Target, the bacterial glycine cleavage system H protein: MRPQDRSYLESHEWALLEDNIAIIGITDFAVEQLGELVFLELPETGITVDRGDTLGEIESVKAVSEFYSPVAGTVTEVNAGLPDALEPLQENPLDKGWLVKIQVQDATAVEGLLDAAGYEEVVSTQS

Starting nanobody, numbered sequentially along its chain: QVQLQESGGGLVQAGGSLRLSCAASGYTVSKVAMGWYRQAPGKEREFVAAILSLGRTLYADSVKGRFTISRDNAKNTVYLQMNSLKPEDTAVYYCAASLFSVLRPDYWGQGTQVTVSS

This is the structural model for those sequences.
């Protein structure tokens, strides 16, 4: 069971809400499906996104993927060192490999997203 | 509900052109990776082309320079312009939407037949 402290999308993003900041990343399942990572493009800070908007791109030796925002809000921080050194994303996508931080209005920002059990169901259907 | 409907297939002579269309409903084509895949008789379905939500395009080596993927956001439609068609392009062509990787599309259309005669 993946961490229960956060919400998930069926597109394999996670959102960890701490106060009014949503920390966003991709899951270990997503990294496993991609394989060896070679490229990451993060958004600029200050942009405003809606739930489901594209935040950036991730590329591996075998696949190209996009990652999407689980929440609406304003991008306030990106993991700026990550495009130059992908190891934290490759090896620790649920913690050190976080991608962006999004300022949201309140806890309703994650309503309707999958919990960990719902995400495990998604993984079981794609394995 | 996401639905994808291909059209524009048919019979064409080698060297000719066709334009395939994929009308989407239940989802916005500019918000995900949209792609074209094809399956010839007795072969596995293979990637042809994709357009990512931010506009980057990708092509299989076998179609580079001959095929162009594009989209019309106002019509919520993706196109595949196929020029200089060859008999080996004969296949059922599928439109697909990928929430994560273009290697594993999540939603598929029903397919449209393209037949290229020599």

Every structure here is predicted, and every binding outcome is computed from those modelled interfaces rather than measured.

## Design 1

The binder is altered by Leu54 to Phe, in CDR2, and its predicted grip loosens. Leu54 rests against target Thr54 and makes a backbone hydrogen bond to target Glu66. With Phe, no reliable binding pose emerges, so contacts cannot explain the loss. The starting sequence remains the working design.

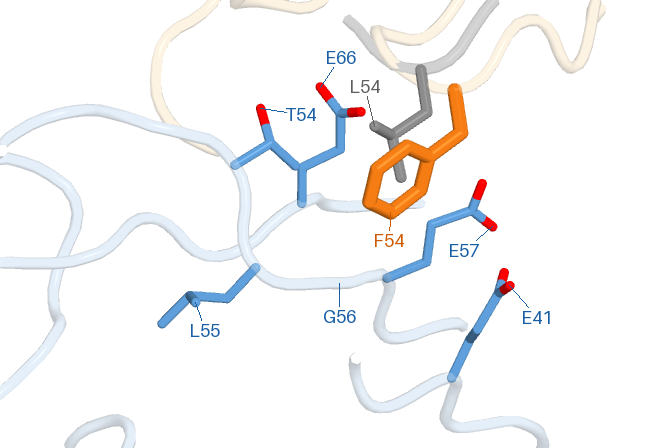
Binder Leu54 to Phe near target Thr54 and Glu66, with the old side chain gray, the new one orange and target residues blue. The close-ups each come from a single predicted structure, whose polar contacts are dashed; the text goes by what most predictions agree on, which may be fewer bonds.

## Design 2

In silico, Ala33 to His in CDR1 should lower affinity. Ala33 only grazes target Glu66 and Tyr68, and the His variant has no dependable placement. A rigid, polar ring may fit poorly against this strand. Ala stays.

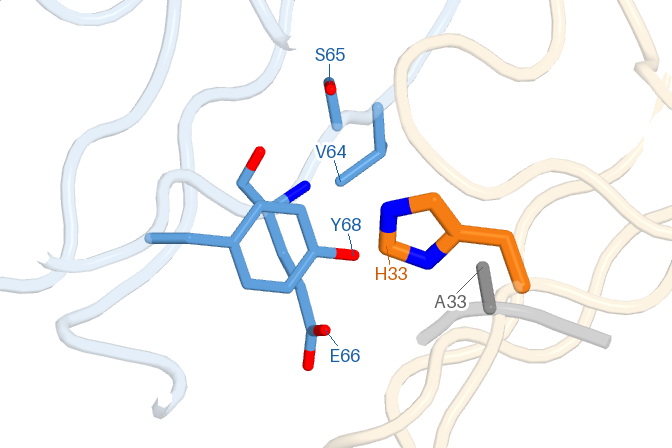
Binder Ala33 to His, with target Glu66 and Tyr68.

## Design 3

Applied to the working design, Ser53 to Ala in CDR2 is predicted to disfavor binding. Ser53 hydrogen-bonds to target Thr54 and Glu66, with a further backbone bond to Glu66. Ala lacks the hydroxyl, which probably explains why the complex becomes uncertain. Ser is kept.

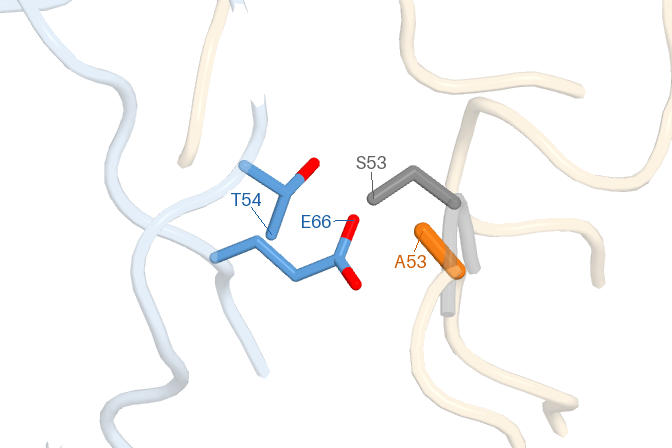
Binder Ser53 to Ala, with target Thr54 and Glu66.

## Design 4

The predicted effect of Phe100 to Tyr, in CDR3, is that binding gets weaker. Phe100 nestles among target His12, Ala30, Leu34 and Ser65, and makes a backbone hydrogen bond to Ser65. Tyr yields no convincing pose; this partly nonpolar pocket may have no room or partner for its hydroxyl. The edit is dropped.

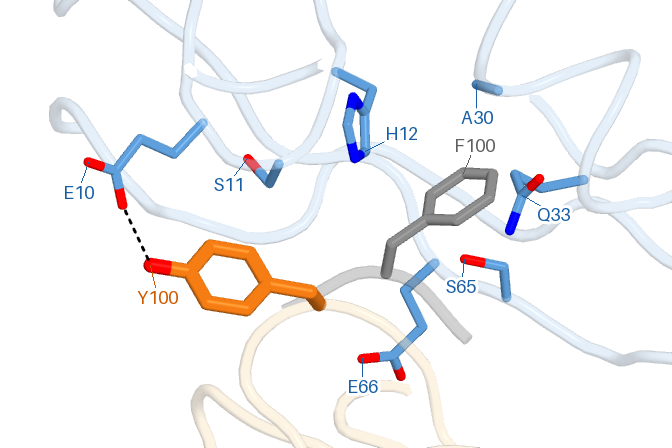
Binder Phe100 to Tyr, with target His12, Ala30 and Ser65.

## Design 5

Should Phe100 be changed to Ser, modelled recognition of the target deteriorates. The variant cannot be placed with confidence. A small polar side chain would presumably leave the space beside target Ala30 and Leu34 unfilled. Phe stays.

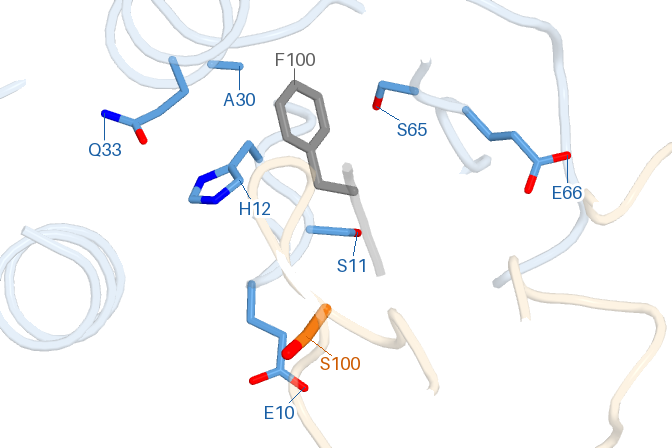
Binder Phe100 to Ser, laid onto the earlier design's pose, with target His12, Ala30 and Ser65.

## Design 6

The binder is altered by Phe100 to Leu, and its computed hold slackens. Leu is hydrophobic too, yet again no trustworthy pose results. The pocket seems to need the size and flat shape of the phenyl ring as well. The working design is unchanged.

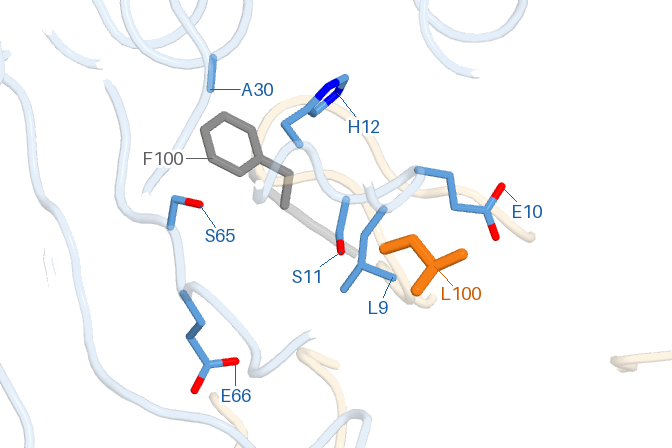
Binder Phe100 to Leu, laid onto the earlier design's pose, with target His12, Ala30 and Ser65.

## Design 7

In silico, Ala33 to Ile should raise affinity. Where Ala hardly reaches the target, Ile presses against target Glu66, and binder Ser101 gains contact with target Ser65. A branched, nonpolar side chain plausibly fills a gap along this strand in a way His cannot. Ile33 enters the working design.

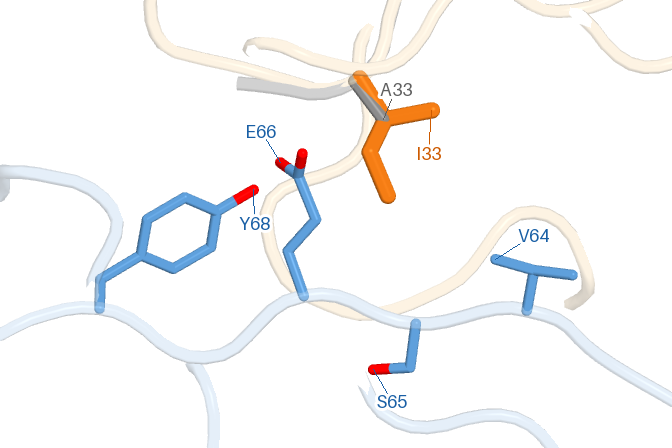
Binder Ala33 to Ile, with target Ser65, Glu66 and Tyr68.

## Design 8

Applied to the working design, Ser53 to Arg is predicted to disfavor binding strongly. No reliable pose remains, although target Glu66 offers an opposite charge. Since Ala also does worse, the site probably calls for a short hydroxyl-bearing side chain between target Thr54 and Glu66. Ser is retained.

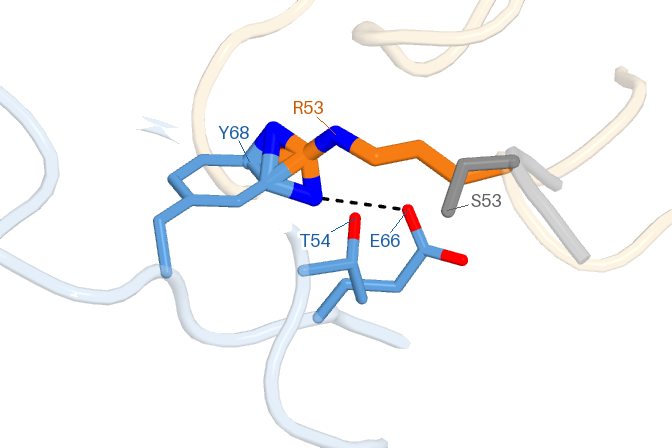
Binder Ser53 to Arg, with target Thr54, Glu66 and Tyr68.

## Design 9

The expected effect of Ser101 to Val, in CDR3, is that binding weakens. Ser sits against target Ser65, whereas Val only brushes target Leu34, Ala63, Val64 and Ser65. Binder Val102 gains contact with target Val64, but binder Leu103 loses target Lys62 and Ala63, and binder Arg104 loses its packing against target Gln126. The branched side chain may displace the loop. Ser stays.

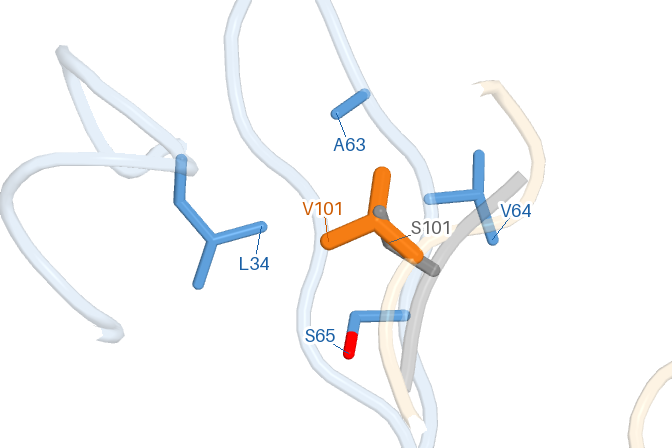
Binder Ser101 to Val, with target Leu34, Ala63, Val64 and Ser65.

## Design 10

Should Leu52 in CDR2 become Arg, predicted recognition continues about as before. Leu lies against target Glu57 and Glu66. Arg keeps both contacts, reaches target Val64 and forms salt bridges with target Glu57 and Glu59.

Elsewhere, binder Leu54 gains target Glu57, and binder Arg56 gains target Phe39 and a salt bridge to Glu41, while binder Phe100 loses its packing against target Ser65. The cost of stripping water from charged groups may offset the gains. Leu is kept.

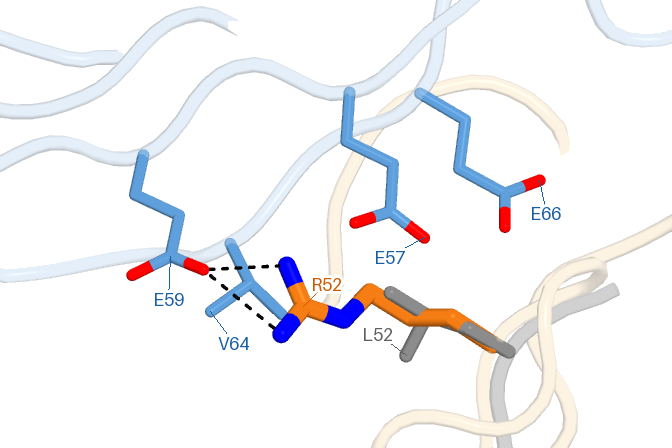
Binder Leu52 to Arg, with target Glu57, Glu59, Val64 and Glu66.

## Design 11

The binder is altered by Leu99 to Arg, in CDR3, and its predicted grip tightens greatly. Leu makes only glancing contact with target Ser11 and Tyr68. Arg lies against Tyr68 and hydrogen-bonds to the backbone of target Gly52, while binder Phe100 trades packing against target Ser65 for Gln33. Arg's reach and flat, charged tip probably suit the aromatic ring. Arg99 joins Ile33 in the working design.

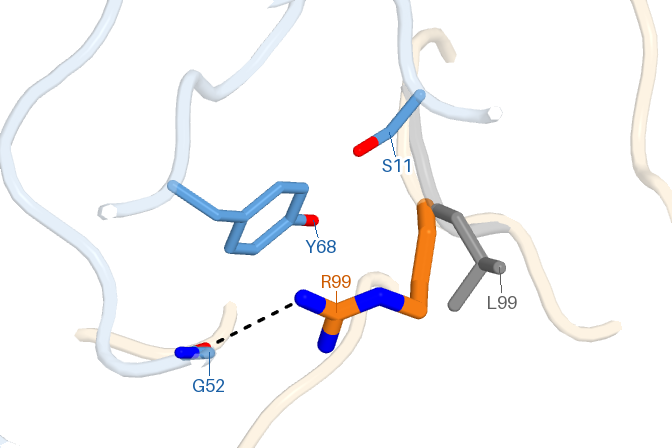
Binder Leu99 to Arg, with target Ser11, Gly52 and Tyr68.

## Design 12

In silico, Phe100 to Pro should lower affinity sharply. Pro preserves the backbone hydrogen bonds to target Ser65 and Glu66 and touches target Tyr68, but gives up the packing against target His12, Ala30, Gln33 and Leu34. Backbone pairing apparently cannot make up for a vacated pocket. Phe remains.

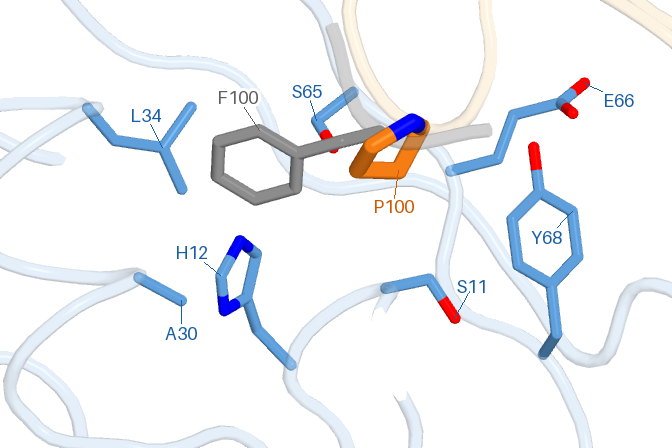
Binder Phe100 to Pro, with target His12, Ala30, Leu34, Ser65, Glu66 and Tyr68.

## Design 13

Applied to the working design, Arg56 to Gly in CDR2 disfavors modelled binding. Arg forms salt bridges with target Glu57 and Glu59; Gly makes no lasting contact, and binder Leu52 also loses Glu57. This acidic patch seems to reward a positive partner. Arg stays.

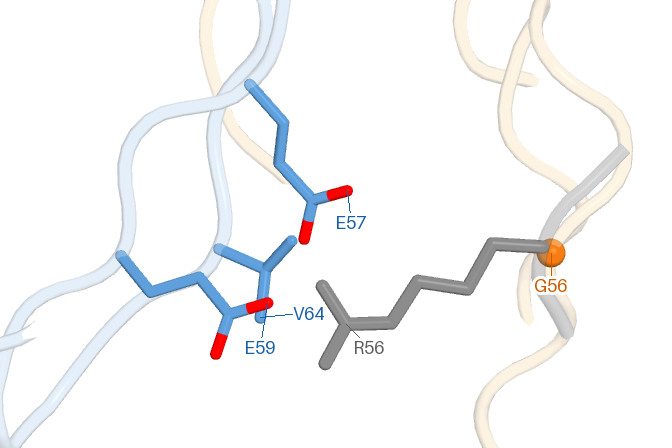
Binder Arg56 to Gly, with target Glu57 and Glu59.

## Design 14

The likely effect of Ile33 to Ser is that predicted binding gets much weaker. Ile leans on target Glu66, while the Ser variant has no dependable pose. Together with Ala and His, this suggests that the position needs both bulk and nonpolar character. Ile is retained.

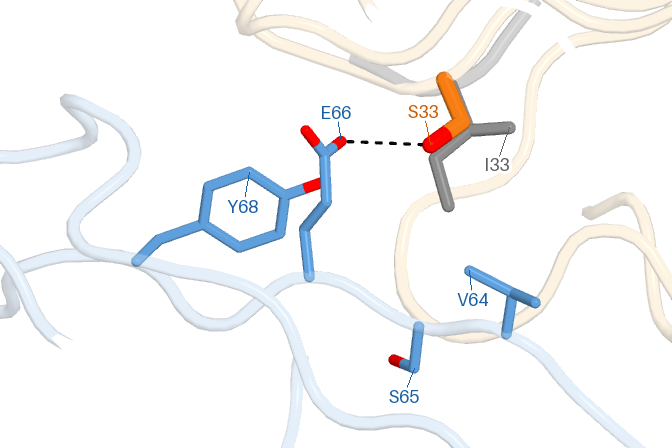
Binder Ile33 to Ser, with target Ser65, Glu66 and Tyr68.

## Design 15

Should Leu54 become Phe now, predicted recognition improves. Phe rests against target Thr54 as Leu does, and binder Ser53 gains packing against that same residue. The same edit is unfavorable in Design 1, a reversal that these contacts do not explain. Perhaps Ile33 and Arg99 steady the complex enough for the larger ring to help. Phe54 is carried forward.

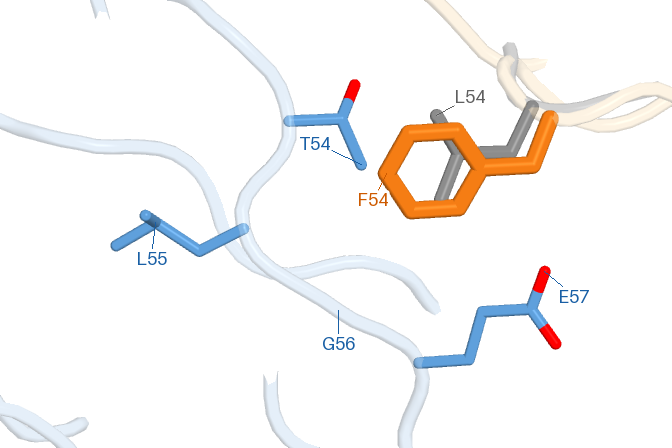
Binder Leu54 to Phe, with target Thr54, Leu55, Gly56 and Glu57.

## Design 16

The binder is altered by Arg99 to Leu, and its computed grip loosens greatly. Packing against target Tyr68 gives way to faint contact with target Ser11, Glu66 and Tyr68, and binder Phe100 loses target Gln33. Arg99 thus appears to matter with Phe54 present too, and it stays.

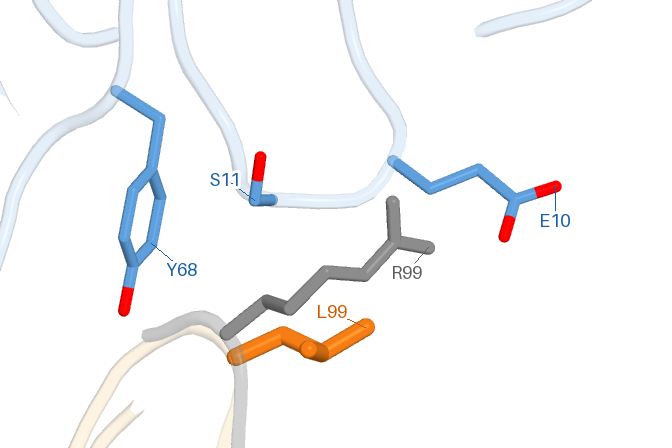
Binder Arg99 to Leu, with target Glu10, Ser11 and Tyr68.

## What the target wants

The best overall is Design 15, which carries Ala33 to Ile, Leu54 to Phe and Leu99 to Arg. It has a confidently modelled interface and is predicted to bind far better than the starting nanobody.

Final sequence: QVQLQESGGGLVQAGGSLRLSCAASGYTVSKVIMGWYRQAPGKEREFVAAILSFGRTLYADSVKGRFTISRDNAKNTVYLQMNSLKPEDTAVYYCAASRFSVLRPDYWGQGTQVTVSS

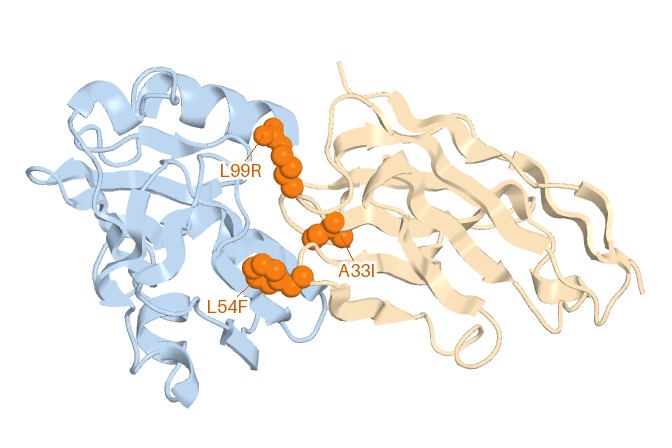
The final complex, with the target pale blue, the binder pale orange and side chains that differ from the start as orange spheres.

The predictions favor a binder that follows the target strand from Ala63 to Tyr68 and fills the neighboring pocket. In CDR3, they favor Phe100 among target His12, Ala30, Gln33 and Leu34, Arg99 against target Tyr68, and a small Ser101 beside target Ser65. Binder residues 100 and 102 also pair backbone to backbone with target Glu66 and Val64, respectively.

In CDR1, they favor nonpolar, branched Ile33 against target Ser65 and Glu66. In CDR2, they favor the Ser53 hydroxyl between target Thr54 and Glu66, and positively charged Arg56 facing target Glu57 and Glu59. Phe54 helps in the design that already has Ile33 and Arg99, but not in the starting one. Binder Lys31, Leu58, Leu103 and Arg104 also contact the target but are untested.

The predictions argue against Tyr, Ser, Leu or Pro at binder position 100, Ala or Arg at 53, His or Ser at 33, Val at 101, Gly at 56 and Leu at 99. Extra salt bridges do not guarantee a gain, since Arg52 adds them with no clear predicted benefit.